Mutating a minibinder against a Penicillium DUF6924 protein

The target is a DUF6924 domain-containing protein from Penicillium.

Target sequence: MDDEVLYPLVCLQFIPHYILTHIIVTAYRRSFFSPHYLYVLEDDDNIEGDATSALNTHYEYDTSTFHGKTIDDIICLFRERVTGKKVAMNVFYIADDQTIRDHSLLLVQVQPKEKVKSFLSVRLACEFVNLMARSISYHEGSIQDIQNEVDDDGVYRGGRKDPYTYCGIRTLYLDKQDALE

Starting binder sequence: MMTFKTLNEIRQKLADMVDAYEEELIEMAERGEITKKEAREKLQEFIKEKKKIAEKAIEIYKKDNQ

The two are predicted to dock like this:
Amino acid sequence: MDDEVLYPLVCLQFIPHYILTHIIVTAYRRSFFSPHYLYVLEDDDNIEGDATSALNTHYEYDTSTFHGKTIDDIICLFRERVTGKKVAMNVFYIADDQTIRDHSLLLVQVQPKEKVKSFLSVRLACEFVNLMARSISYHEGSIQDIQNEVDDDGVYRGGRKDPYTYCGIRTLYLDKQDALE
Amino acid sequence: MMTFKTLNEIRQKLADMVDAYEEELIEMAERGEITKKEAREKLQEFIKEKKKIAEKAIEIYKKDNQ
Repeated sequence: MDDEVLYPLVCLQFIPHYILTHIIVTAYRRSFFSPHYLYVLEDDDNIEGDATSALNTHYEYDTSTFHGKTIDDIICLFRERVTGKKVAMNVFYIADDQTIRDHSLLLVQVQPKEKVKSFLSVRLACEFVNLMARSISYHEGSIQDIQNEVDDDGVYRGGRKDPYTYCGIRTLYLDKQDALE
Repeated sequence: MMTFKTLNEIRQKLADMVDAYEEELIEMAERGEITKKEAREKLQEFIKEKKKIAEKAIEIYKKDNQ
């Protein structure tokens, strides 16, 4: 448990506490079978704590250091920091102006310095954010795969549903051969 | 052949099932058919079952994408 990698959530502007709480509660609830992987990054953080708690609804995060920065600024900041292996610095989330409007987060994957483009990104509805960074970090999917399934507004909300997937879930869920033949 | 898309759809459907069951349990508790404690216990057992399904789906995905 103590060796689980956490994924930073960086606020590039002030995000009201109730919005951050909603994001964290929703992300953890919608991934009930998984550990909590989110880490809201604060000013002068030693990055020694556990994953951000959904139960700490009255805690106000101090994120002012990151306000007004660009994603490239954050990438540079992370490259300058020497951190333990507990928090990933190459796959992380951004909360920004759009987060205030729709509670979505931008998933960022840093590219090697040799690349022309510094990072790849895709915006996720909050119910997906506990697991998606981990999936990308472990090469269990790609940002391009997610980008192909975003809604018209650029936010991934689960993509197009496959009717066969529903039938397969009933088979797995019931552990019986009474799938919807 | 388990794809990343299919794995995520399975995860989403399992979460939908849990949300729907929780809503049903809350309504039953409000009607007095079960206590709030019983509702919580039933929900936790349901979640435990769904967690097993999700773990199996992850195993199938990893096997198919070695």

All structures and binding changes described here are computed predictions, not experimental observations.

1. The starting binder has no reliably modelled position on the target, so its contacts are unknown. Make a call on F4K and D19Q in its first helix, with E49W in its second: keep, cut, or indifferent?

Result: Cut; predicted binding worsens. The placement stays uncertain, leaving no contacts to explain why, and the start remains the running best.

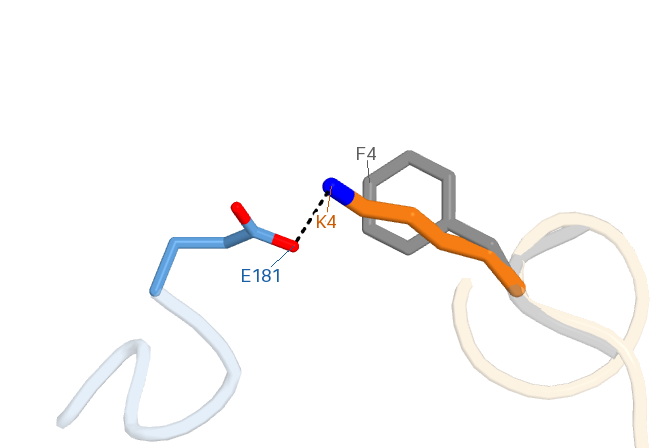
Binder mutation F4K near target E181, with the old binder laid onto the new pose (old side chain gray, new one orange, target residues blue). Throughout, dashed lines are the polar contacts of just the one model drawn; a bond that most other predictions lack is treated as absent in the text.

2. Binder Q12, in helix 1, has no established partner. Is the effect of Q12K on affinity positive, negative, or null?

Result: Negative, as predicted. The mutation adds a positive charge, but without a dependable pose the cause of the loss is unclear.

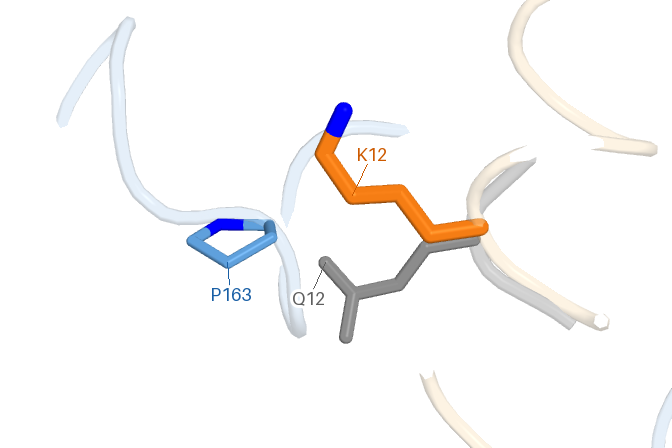
Q12K near target P163, with the old binder laid onto the new pose.

3. The contacts of binder K5, also in helix 1, are likewise unknown. In terms of binding, is the K5R candidate an improvement or a regression over the running best?

Result: Neither; it is predicted to perform on par and is not carried forward. The swap preserves the positive charge, which may be why little changes, and the pose remains unsettled.

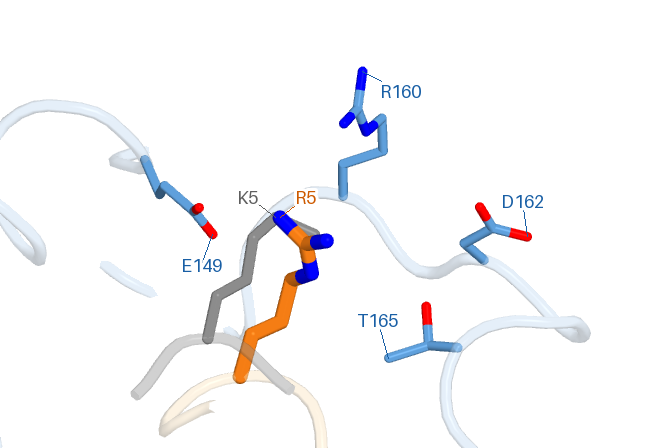
K5R with target E149, R160, D162 and T165.

4. Binder A54 sits in helix 2, with no assignable contacts. What is your call on A54R: keep, cut, or indifferent?

Result: Cut; modelled binding weakens. Replacing a methyl group with a long, charged side chain leaves this candidate without a clear place on the target.

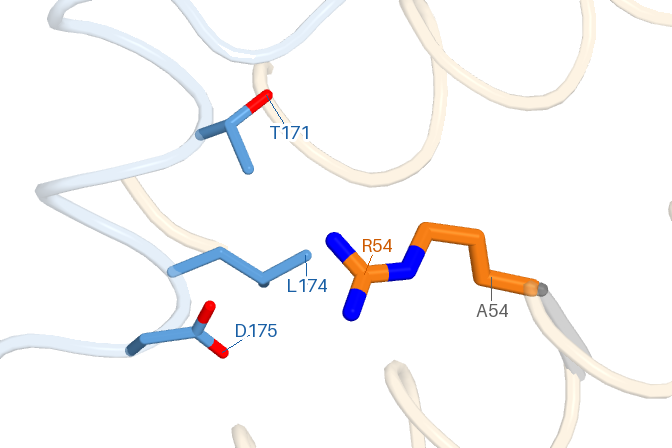
A54R near target T171, L174 and D175, with the old binder overlaid on the new pose.

5. Binder F4 and E22 in helix 1 and A54 in helix 2 have no known partners. Is the joint effect of F4I, E22R and A54D on affinity positive, negative, or null?

Result: Negative in the prediction. No trustworthy pose emerges, and the loss cannot be assigned to any one mutation.

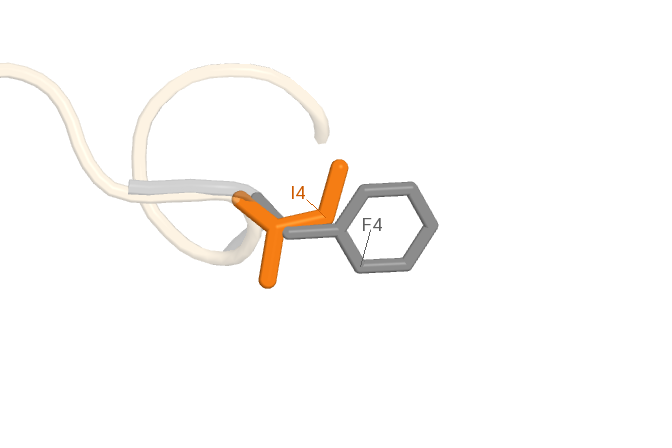
F4I, with the old binder laid onto the new pose and no target residue close enough to draw.

6. Binder A15 lies midway along helix 1, its contacts undetermined. Is A15E an improvement or a regression over the running best?

Result: A regression in predicted binding. Glutamate adds bulk and negative charge, but the complex is too uncertain to show whether either is responsible.

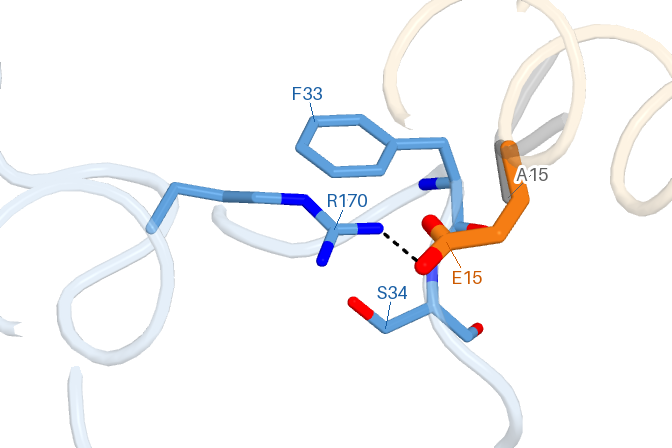
A15E near target F33, S34 and R170, with the old binder overlaid on the new pose.

7. Neighbouring binder residue D16 also lacks a defined partner. Make a call on D16N: keep, cut, or indifferent?

Result: Cut; computed binding worsens. Asparagine keeps roughly the same shape without the charge, suggesting that the acid matters, though no reliable pose supports this.

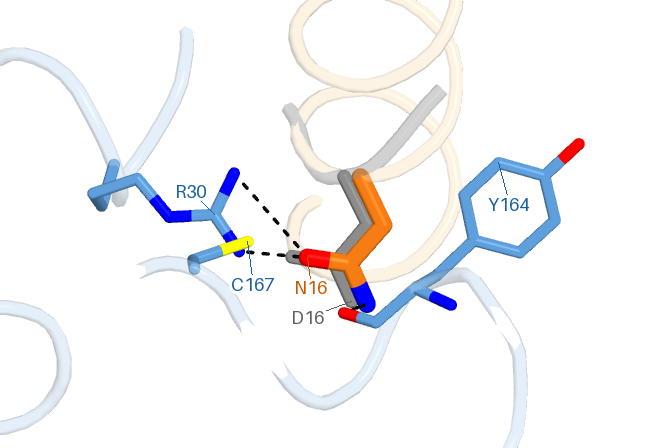
D16N near target R30, Y164 and C167, with the old binder laid onto the new pose.

8. No contacts can be assigned to binder F4 in helix 1, or to K50 and I53 in helix 2. Is the combined effect of F4Y, K50R and I53K on affinity positive, negative, or null?

Result: Negative, by computation. The placement is still doubtful, and the mutations' separate effects are unknown.

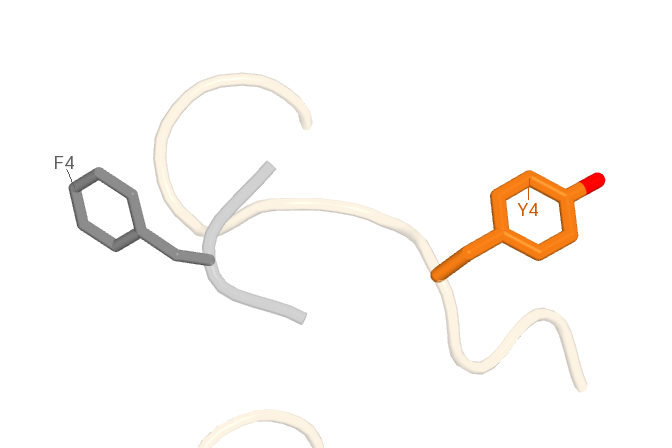
F4Y, with the old binder overlaid on the new pose and no target residue near enough to show.

9. What binder Q12 touches from helix 1 is still unknown. In terms of binding, is Q12I an improvement or a regression?

Result: A predicted regression, again without a settled pose. Charged and hydrophobic replacements both fare worse, so neutral, polar glutamine may suit this position.

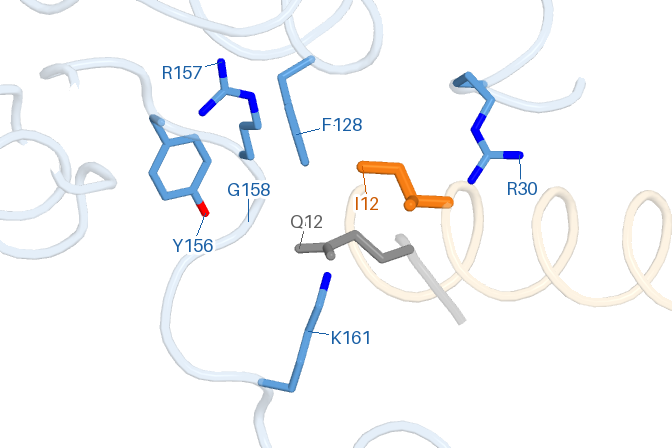
Q12I with target R30, F128, Y156, R157, G158 and K161.

10. Binder A15, in helix 1, has no established contacts. What is your call on A15S: keep, cut, or indifferent?

Result: Cut; binding is expected to worsen. The pose is unresolved, but the losses with both serine and glutamate hint at a preference for a small, nonpolar side chain.

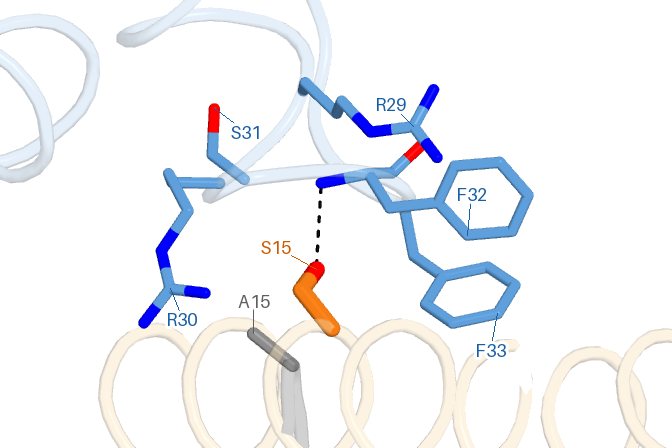
A15S with target R29, R30, S31, F32 and F33.

11. Binder N8 and I26 in helix 1 and A54 in helix 2 have no defined partners. Is the joint effect of N8M, I26V and A54R on affinity positive, negative, or null?

Result: Positive, with a large predicted gain, and this candidate becomes the running best. The binder now takes a well-defined position. Its M8 rests against target F128 and M132, its V26 meets target L172, and its R54 hydrogen-bonds to target S34. Flexible, nonpolar methionine plausibly suits that hydrophobic patch better than asparagine does. Still, no mutation can take sole credit, and A54R alone lowers predicted binding in candidate 4, so any benefit from it depends on the accompanying changes.

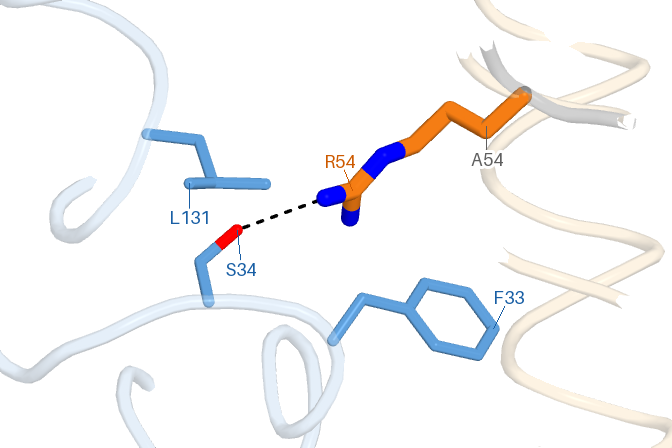
A54R near target F33, S34 and L131, with the old binder laid onto the new pose.

12. In the running best, binder D19 in helix 1 forms salt bridges with target R29 and R30. Is D19E an improvement or a regression?

Result: An improvement in predicted binding, so D19E joins the running best. Binder E19 gives up the bridge to target R29 but keeps the one to R30. It also lies against target R30, Y164 and Y166 and hydrogen-bonds to Y164. The extra methylene probably lets the acid reach the tyrosines while staying paired with the arginine.

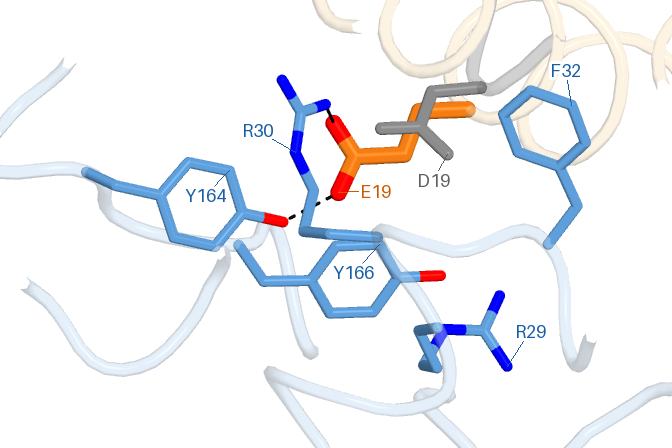
D19E with target R29, R30, F32, Y164 and Y166.

13. Along helix 1, binder F4 nestles against target M132, G141, D145 and I146, binder A15 touches target R30 and F32, and binder E19 engages target R30, Y164 and Y166. Make a call on F4V, A15V and E19Y together: keep, cut, or indifferent?

Result: Cut; predicted binding worsens greatly, and the binder can no longer be placed reliably. Losing the ring at binder position 4, crowding position 15 and removing the charge at position 19 could each contribute.

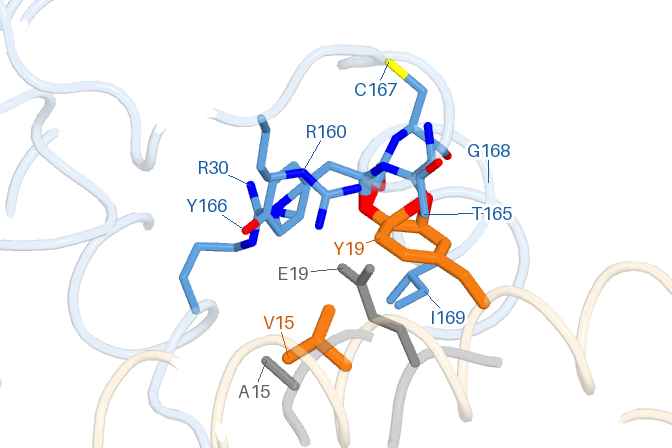
E19Y and A15V with target R30, R160, T165, Y166, C167, G168 and I169.

14. Also in helix 1, binder L7 grazes target E140, binder Q12 lies against target F128 and G158, and binder E30 forms a salt bridge with target R170. Is the combined effect of L7H, Q12Y and E30Y on affinity positive, negative, or null?

Result: Strongly negative in the prediction, so the running best stands. Binder H7 still only brushes target E140, binder Y12 keeps target F128 but loses G158, and binder Y30 hardly reaches target R170. Elsewhere, binder F4 parts from target M132, and binder M8 from target F128 and Y156. Binder E27 takes over the bridge to target R170 and binder I47 gains target F33, but these apparently cannot compensate. Disturbed hydrophobic packing is a likely cause, though no single mutation is isolated.

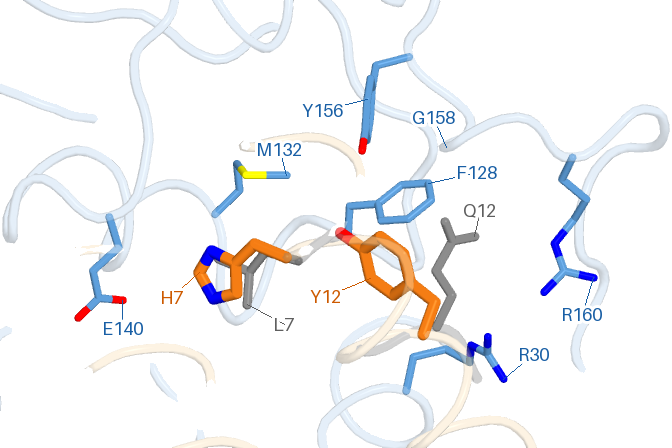
Q12Y and L7H with target R30, F128, M132, E140, Y156, G158 and R160.

15. In helix 1, binder A15 touches target R30 and F32, and binder E19 pairs with target R30 beside Y164 and Y166. In helix 2, binder I47 leans on target F32. Is the candidate with A15M, E19R and I47L an improvement or a regression over the running best?

Result: A large predicted regression, and the mutations are dropped. Binder M15 keeps alanine's partners and binder L47 adds target F33. Binder R19 hydrogen-bonds to the backbone of target R29 but brings its positive charge close to target R30. The pose shifts: binder K5 gains a hydrogen bond to the backbone of target R160 and binder V18 meets target F33, while binder M8, R11 and Q12 lose their packing against target Y156, L131 and F128, respectively. Repulsion in place of a salt bridge is a plausible cause, though the other mutations may share the blame.

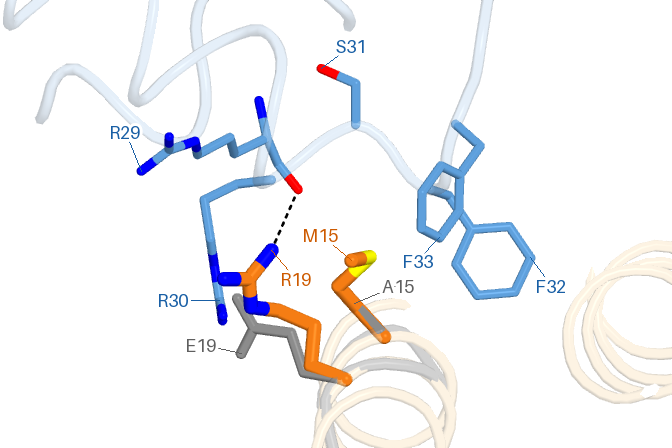
E19R and A15M near target R29, R30, S31, F32 and F33, with the old binder laid onto the new pose.

The best design overall is candidate 12, which carries N8M, D19E, I26V and A54R and is predicted to bind far better than the start.

Final sequence: MMTFKTLMEIRQKLADMVEAYEEELVEMAERGEITKKEAREKLQEFIKEKKKIREKAIEIYKKDNQ

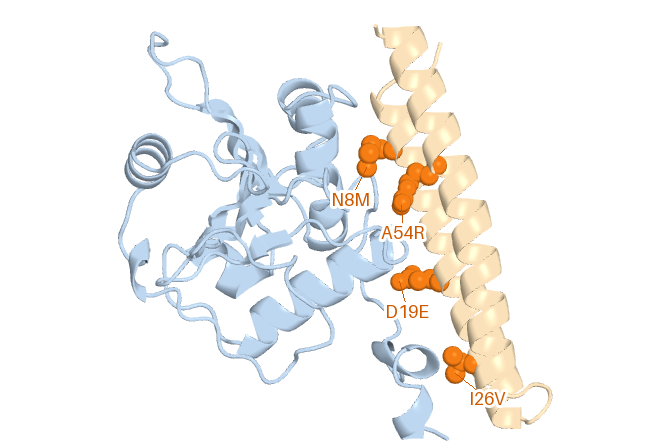
The whole final complex, with the target pale blue, the binder pale orange and side chains that differ from the start as orange spheres.

The predictions favor a binder whose first helix combines hydrophobic packing with well-placed acids. Large nonpolar side chains at binder F4 and M8 cover the patch around target F128, M132, I146 and Y156. Nearby, binder R11 hydrogen-bonds to target S135, and binder Q12 rests on target F128 and G158. The acids meet target arginines: binder D16 and E19 pair with R30, binder E22 with R29, and binder E30 with R170. Glutamate over aspartate at position 19 is the only predicted gain traced to a single mutation.

Both helices gather around target F32, using binder L14, A15, V18 and I47 along with the long side chains of K50, K51 and R54. Binder R54, favored only alongside N8M and I26V, also hydrogen-bonds to target S34 and the backbone of S31. Binder I58, Y61 and K62 lie against target E140, though these positions are untested.

The predictions argue against polar replacements for binder A15, lysine or isoleucine at position 12, and neutralizing D16. Less certainly, since the evidence comes from combined mutations, they also disfavor replacing binder F4, adding bulk at positions 12 or 15, and putting tyrosine or a positive charge at position 19, opposite target R30.